# Mutations in a minibinder against a bacterial PI3K/PI4K catalytic domain-containing protein

The site on this bacterial PI3K/PI4K catalytic domain-containing protein mixes aromatic, aliphatic and charged side chains, mostly on loops. A binder has to cover such a surface while paying for the water it strips from polar groups. All structures and changes in binding described here are computed, and none has been checked by experiment.

Target sequence: MSSDAEALLALSTAPIDIEGRMPNSSNATFLVQVGDPEAGIKGIYKPLRGERPLWDFPAGLYKREVAAYLLSESLGYHLVPPTVMRDGPLGEGSLQLFVDYDPEEHYFIIYEQRPDLHERLKAMAVFDVVANNTDRKGGHVLLDNDGAIWGIDHGVCFSDDFKLRTVIWDFAGQTIADSFLAPLESLMHSVPISVAALLSDNEIEAMLERTEWLLENRVFPTPESRYQYPWPLL

Starting 76-residue minibinder: PSLLEGKTVEEAEELLARGGVESMSVEELEAYIQRILDAMPEHDDEPAFHPVIARFYVRALDALRRRYKEDGLPPI

A model of the two together, with the target as the first chain:
Amino acid sequence: MSSDAEALLALSTAPIDIEGRMPNSSNATFLVQVGDPEAGIKGIYKPLRGERPLWDFPAGLYKREVAAYLLSESLGYHLVPPTVMRDGPLGEGSLQLFVDYDPEEHYFIIYEQRPDLHERLKAMAVFDVVANNTDRKGGHVLLDNDGAIWGIDHGVCFSDDFKLRTVIWDFAGQTIADSFLAPLESLMHSVPISVAALLSDNEIEAMLERTEWLLENRVFPTPESRYQYPWPLL
Amino acid sequence: PSLLEGKTVEEAEELLARGGVESMSVEELEAYIQRILDAMPEHDDEPAFHPVIARFYVRALDALRRRYKEDGLPPI
């Protein structure tokens, strides 16, 4: 997994220069240059002080962005772009590697046109249950220029109250492969200290309850309520 | 009757399997989209969409938007 190491080093240590604010985000979200412009590394910076208060999540949504990355890596799913906590130009926040992608290749296009990538989408469906993702829109599933699948926008994950909202229901009722379940067994025995440091004890306990449900049932869940789709779907 | 009635799901599956969204007229796209919107569940304990219906809805809406653009109509 050496491909992430160079990105993580740059994200963790290099100077951050704000290039602009991303439009159409409820939380202030910035495109930034990371280090030497000639190296071409860009990031997405979400400072704490740019967070909009939510009635159902405490402040610190940026910590959930970092936790999502760390959880994805600890499960071996590799679904989230490298994401670190940084003290940036607007204070502490999350800094995530910017991924080049085509916005027209969203979840629904990938699902229909790339059946060779369905195993990656299944990993994301499992991940979203474990993380209790409340906003997996079709546009939060990216296909990059190298053919890799990425999930983004995890700031409203890990609530201790089950609130899953996703577009990824096309696998409902299918058996989850043992390759996805085996890392969940490891998670039940040992939550990474780096993830636990970012979440409350209740949030960790609830995450393990959802993980145990997947291990006991071994099937992709079926939507039970109209509120289990994010709106709009993209 | 809801979006989850088997007839509408079966139609959507067939149309997606045949690539039918790309061959539909504007009128057909509008009719299917409206049928889906009209059939939205009114009860909290039902999914808004069967997954096939969600895929068809997004694909139909994307196709309709492209057709409006090609025809010089205002974007939707």

The starting binder meets the target through helix 2, helix 3 and the loop between them. Each step mutates the running best, which changes only when a variant improves on it.

## Step 1: A54V/R55F

In binder helix 3, Ala54 grazes target Phe108, Tyr229 and Leu233, while Arg55 lies against target Phe108 and Tyr111 and forms a salt bridge with Asp170. A54V/R55F is predicted to destabilize the complex severely. The variant cannot be placed reliably, so its contacts are unknown. Loss of the charge pair and crowding at position 54 are both plausible causes.

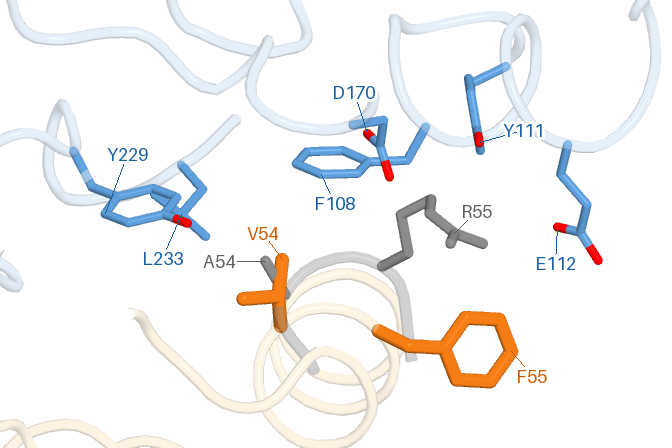
A54V/R55F near target Phe108, Tyr111, Asp170 and Tyr229, with old side chains gray, new ones orange and target residues blue. The close-ups each come from a single predicted structure, whose polar contacts are dashed; the discussion ignores those that don't recur across predictions.

## Step 2: L16F/P51L

Binder Leu16, in helix 1, just reaches target Glu112, and Pro51, in helix 3, rests on target Trp169 and Asp170. With L16F/P51L, modelled binding rises sharply, and both mutations are carried forward.

Phe16 makes no lasting target contact, while Leu51 keeps the proline's partners. The binder shifts, gaining packing against target Thr222, Ser225 and Arg226, while its Asp44 leaves target Tyr227 and its Phe49 leaves Tyr229. Leucine may cover the tryptophan ring better, although neither mutation is tested alone.

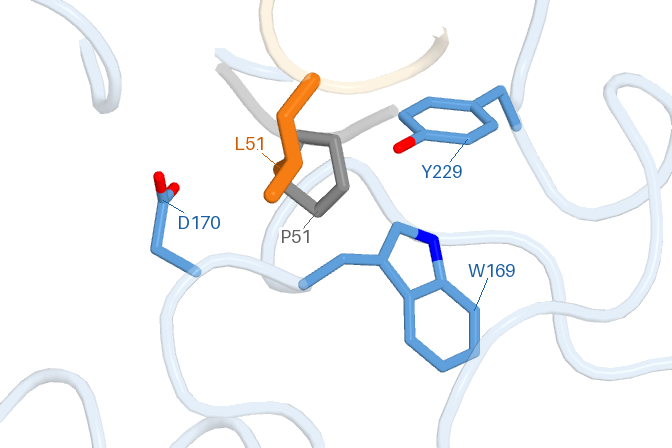
P51L beside target Trp169, Asp170 and Tyr229.

## Step 3: V58S/P75A

Binder Val58, in helix 3, sits among target Phe108, Leu233 and Leu234, and loop residue Pro75 brushes target Asn24. The V58S/P75A variant's predicted affinity decreases greatly. Ser58 retains only Phe108, and Ala75 has no stable partner. A small hydroxyl side chain probably suits this hydrophobic patch poorly, though P75A may contribute.

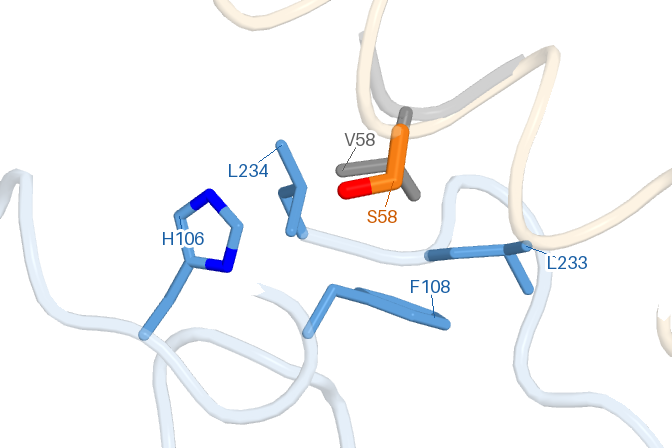
V58S with target His106, Phe108, Leu233 and Leu234.

## Step 4: L51P/A54P

Binder Leu51 contacts target Trp169 and Asp170, and Ala54 now rests against target Phe108 and Tyr229. The model suggests that L51P/A54P strongly hinders recognition. Pro51 loses steady contact, Pro54 keeps only Tyr229, and the salt bridge from binder Asp44 to target Arg226 breaks as the interface rearranges. Proline lacks an amide hydrogen, so Pro54 may distort helix 3, compounding the removal of leucine.

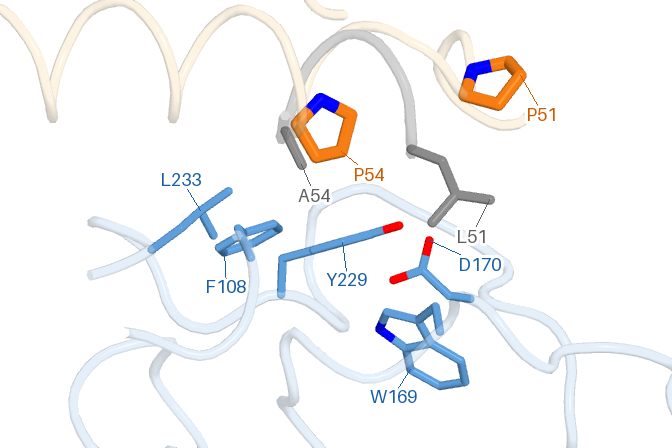
L51P/A54P near target Phe108, Trp169, Asp170 and Tyr229.

## Step 5: D44Q

Asp44, in the binder's connecting loop, forms a salt bridge with target Arg226. D44Q destabilizes the computed complex. Gln44 only skims target Glu224, Ser225 and Arg226. The neutral amide cannot replace the charge pair, and a new contact between binder His50 and Arg226 apparently does not compensate.

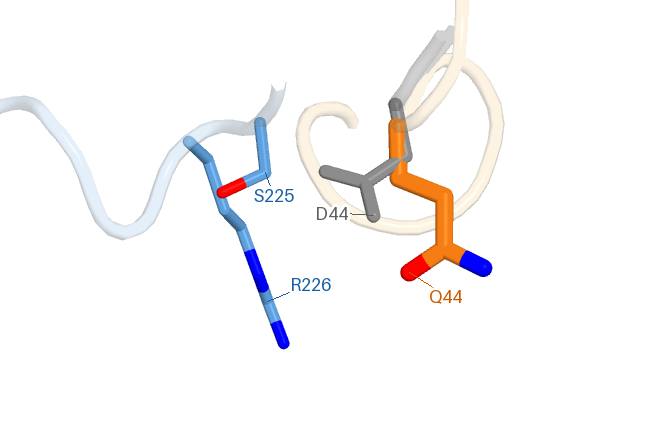
D44Q beside target Ser225 and Arg226.

## Step 6: H50Y/Y57V

In binder helix 3, His50 touches target Ser225 and Tyr229, and Tyr57 covers target Trp231 and Leu233. With H50Y/Y57V, predicted binding drops steeply. No dependable binding arrangement emerges. A larger ring may crowd position 50, or valine may be too short at 57, but the two effects cannot be separated.

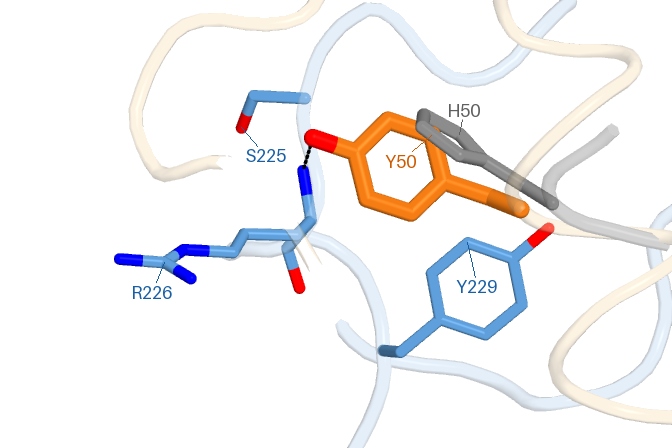
H50Y with target Ser225, Arg226 and Tyr229.

## Step 7: P47A

Binder Pro47, at the start of helix 3, lies against target Thr222 and Pro223. The P47A variant's computed affinity is roughly maintained, and proline stays. Ala47 keeps only Pro223, and binder Arg59 loses its salt bridge to target Glu112, suggesting that neither lost contact contributes much.

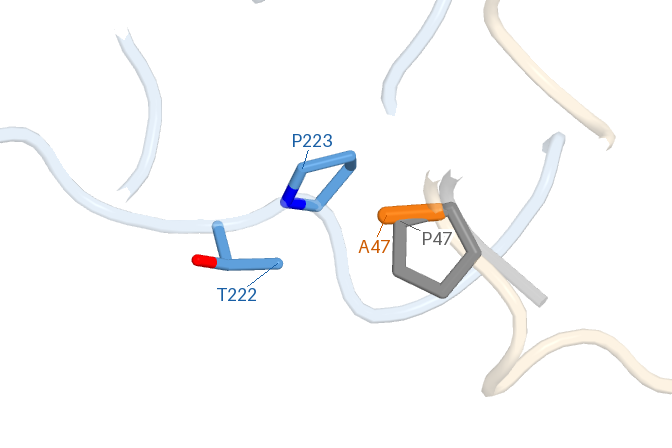
P47A beside target Thr222 and Pro223.

## Step 8: L51D

Binder Leu51 lies across target Trp169 and Asp170. The model indicates that L51D greatly impairs recognition. Asp51 puts a negative charge close to Asp170 and gives up the leucine's packing. Repulsion and lost nonpolar contact are the likely causes.

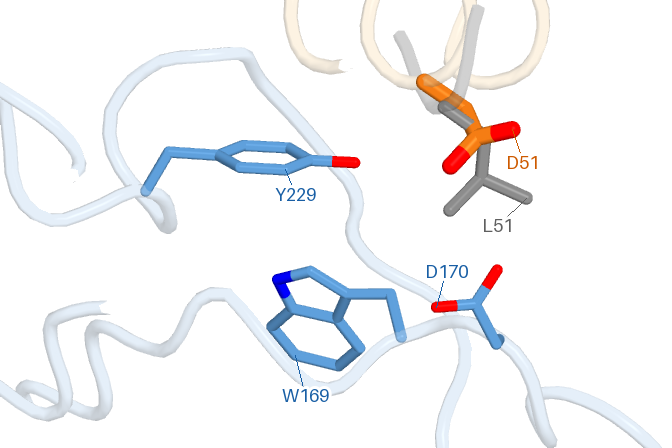
L51D near target Trp169, Asp170 and Tyr229.

## Step 9: L51M/R65H

Binder Leu51 contacts target Trp169 and Asp170, while Arg65, farther along helix 3, leans on target Leu234. L51M/R65H markedly destabilizes the modelled complex. Met51 keeps both partners, but His65 disengages, and binder Leu37 and Arg59 lose target Trp231 and Glu112, respectively. Flexible methionine may fit less well than branched leucine, or the cost may come from position 65.

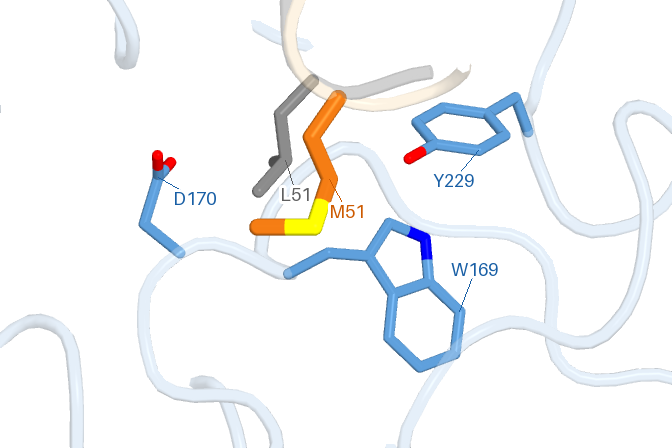
L51M with target Trp169, Asp170 and Tyr229.

## Step 10: M40W/H50L

Binder Met40, in helix 2, touches target Arg226 and Trp231, and His50 meets target Ser225 and Tyr229. With M40W/H50L, predicted binding rises, and the variant becomes the running best.

Trp40 keeps the methionine's partners and adds target Tyr229 and Leu233, while Leu50 adds Arg226. Binder Asp44 gains a hydrogen bond to the Arg226 backbone, though binder Arg65 loosens from Leu234. The broad indole and nonpolar leucine probably cover this target loop more fully, but their separate shares are unknown.

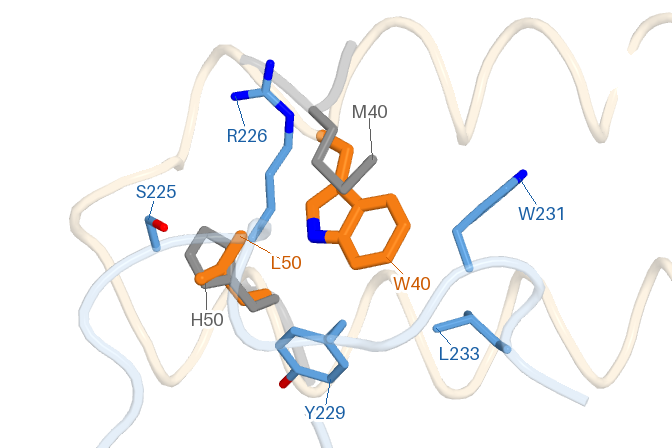
M40W/H50L among target Ser225, Arg226, Tyr229, Trp231 and Leu233.

## Step 11: L3I

Leu3, in the binder's N-terminal loop, has no persistent target contact. The L3I variant's expected affinity is essentially maintained, and leucine stays. Ile3 is also off the interface, which likely explains the tolerance. Binder Trp40 loses its contact with target Leu233 at no evident cost.

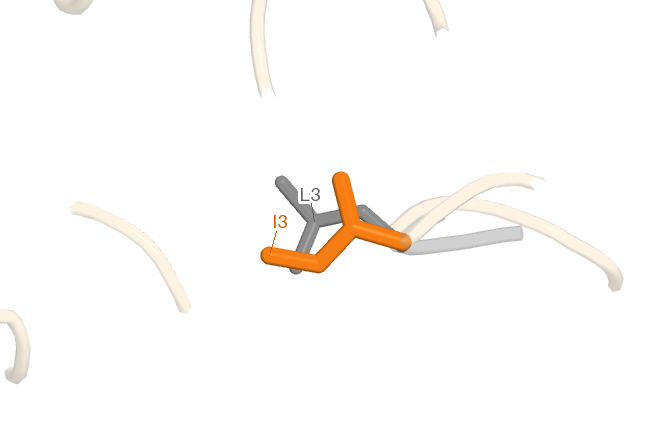
L3I, with no target residue near enough to be drawn.

## Step 12: D44Y/P47F

Binder Asp44 touches target Ser225 and holds Arg226 through a salt bridge and a hydrogen bond, while Pro47 meets target Thr222 and Pro223. The model suggests that D44Y/P47F severely hinders recognition. Tyr44 hardly reaches Arg226, whereas Phe47 keeps the proline's partners and adds target Ala172. Losing the carboxylate is the likelier cause, consistent with D44Q, though bulk at 47 may also interfere.

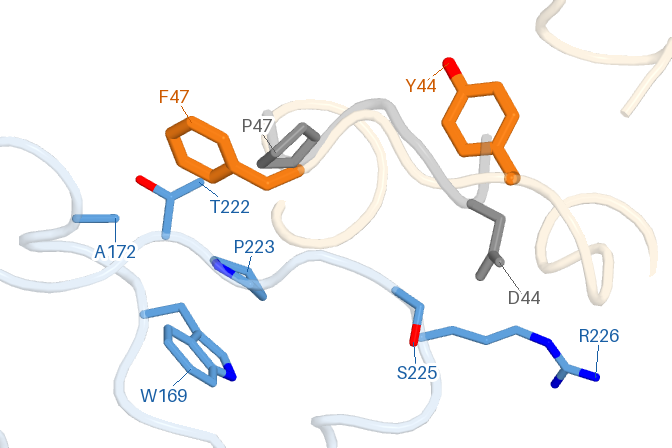
D44Y/P47F near target Ala172, Thr222, Pro223, Ser225 and Arg226.

## Step 13: L50A/D62S

Binder Leu50 spans target Ser225, Arg226 and Tyr229, and Asp62, also in helix 3, hydrogen-bonds to target His106. L50A/D62S is predicted to destabilize the complex. Ala50 reaches only Tyr229, Ser62 loses the hydrogen bond, and binder Ala54 parts from Tyr229. Both new side chains appear too short, and either could account for the decline.

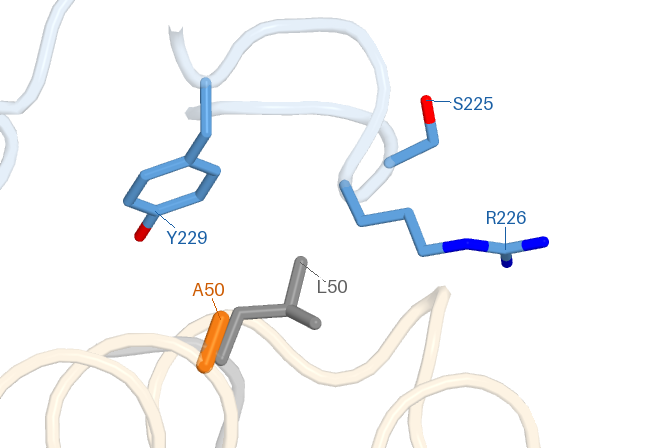
L50A beside target Ser225, Arg226 and Tyr229.

## Step 14: L51N/Y57R

Binder Leu51 rests on target Trp169 and Asp170, and Tyr57 on target Trp231 and Leu233. With L51N/Y57R, computed binding drops sharply. Asn51 trades packing for hydrogen bonds to target Asp170 and Tyr229, while Arg57 keeps the tyrosine's partners. The new bonds may not repay the cost of dehydrating an amide, and a charge at 57 may suit its nonpolar neighbours poorly.

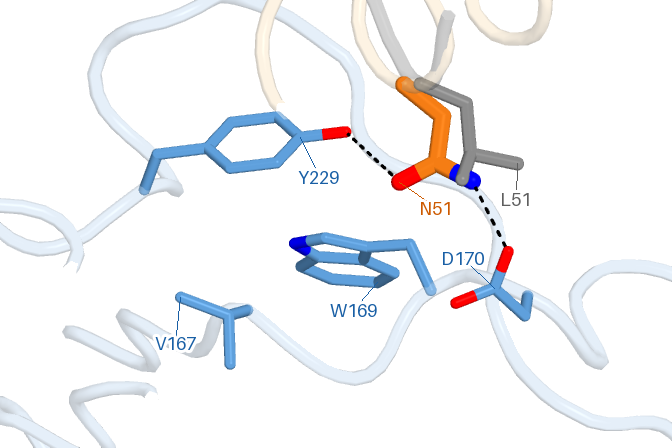
L51N with target Val167, Trp169, Asp170 and Tyr229.

## Step 15: L51E/L61M

Binder Leu51 covers target Trp169 and Asp170, while Leu61, in the same helix, grazes target Leu234. The L51E/L61M variant's predicted affinity decreases greatly. Glu51 contacts Trp169 and hydrogen-bonds to target Tyr229 but brings its charge near Asp170, and Met61 has no stable partner. As with L51D, repulsion is the probable problem.

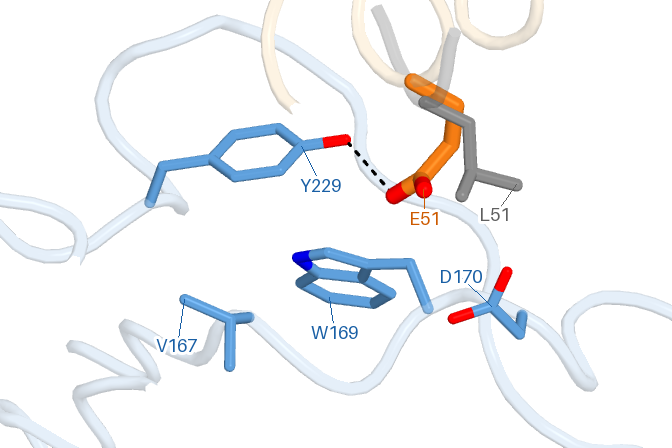
L51E near target Val167, Trp169, Asp170 and Tyr229.

## Step 16: L37I/R65D

Binder Leu37, in helix 2, sits against target Trp231, and Arg65 now only brushes target Leu234. In the model, L37I/R65D hinders recognition. Neither new residue holds a target contact. Isoleucine branches closer to the backbone and may fall short of the tryptophan, though the charge reversal at 65 could also matter.

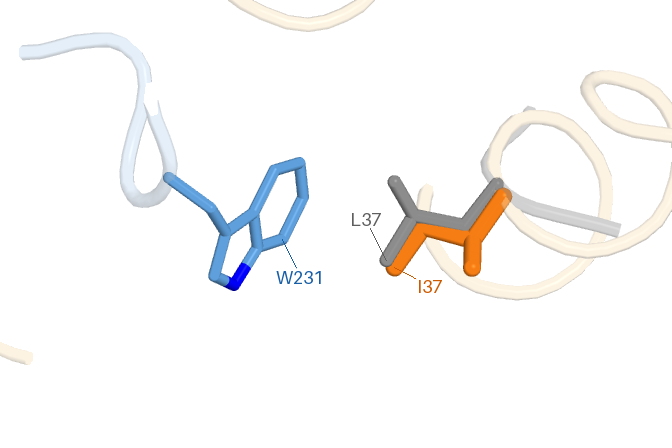
L37I beside target Trp231.

## Step 17: P41V

Binder Pro41, in helix 2, lies against target Arg226. P41V stabilizes the predicted complex and is carried forward. Val41 itself makes little contact, but binder Asp44 now rests along Arg226 and hydrogen-bonds to it backbone to backbone. Binder Ala54 also moves from target Tyr229 to Phe108. The benefit appears indirect: removing the proline ring may let the adjoining loop settle against the target.

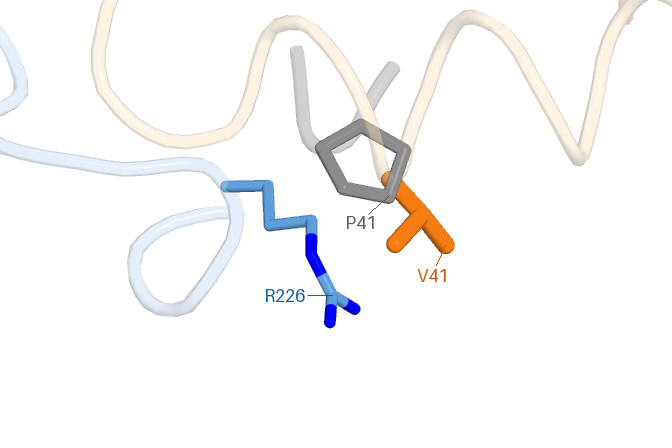
P41V next to target Arg226.

## The resulting design and what the target wants

The best design carries L16F/M40W/P41V/H50L/P51L. Its interface is modelled with confidence, and it is predicted to bind far better than the start.

Final sequence: PSLLEGKTVEEAEELFARGGVESMSVEELEAYIQRILDAWVEHDDEPAFLLVIARFYVRALDALRRRYKEDGLPPI

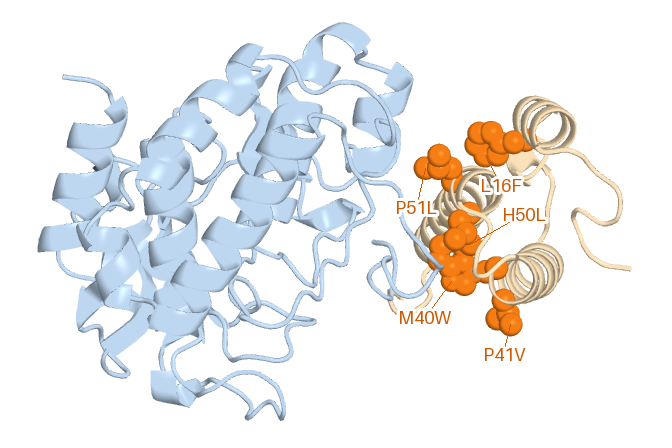
The whole final complex, with the target pale blue, the binder pale orange and side chains that differ from the start as orange spheres.

The predictions favor nonpolar coverage of the target's aromatic and aliphatic residues. Binder position 51 does best with leucine against target Trp169. Tryptophan at 40 and leucine at 50 are favored as a pair, covering parts of the target loop from Ser225 to Leu233. Binder Leu37, Tyr57 and Val58 extend this surface over target Trp231, Leu233, Leu234 and Phe108, with a small alanine at 54, although the evidence for these four comes from paired mutations.

Among polar residues, the predictions most clearly favor aspartate at binder position 44 beside target Arg226, with valine preferred to proline nearby at 41. Binder Arg55 opposite target Asp170, and Asp62 opposite target His106, also appear worth keeping. The predictions argue against acidic residues at 51 and, less directly, against asparagine there, proline at 54, and shorter or more polar side chains over the hydrophobic patches.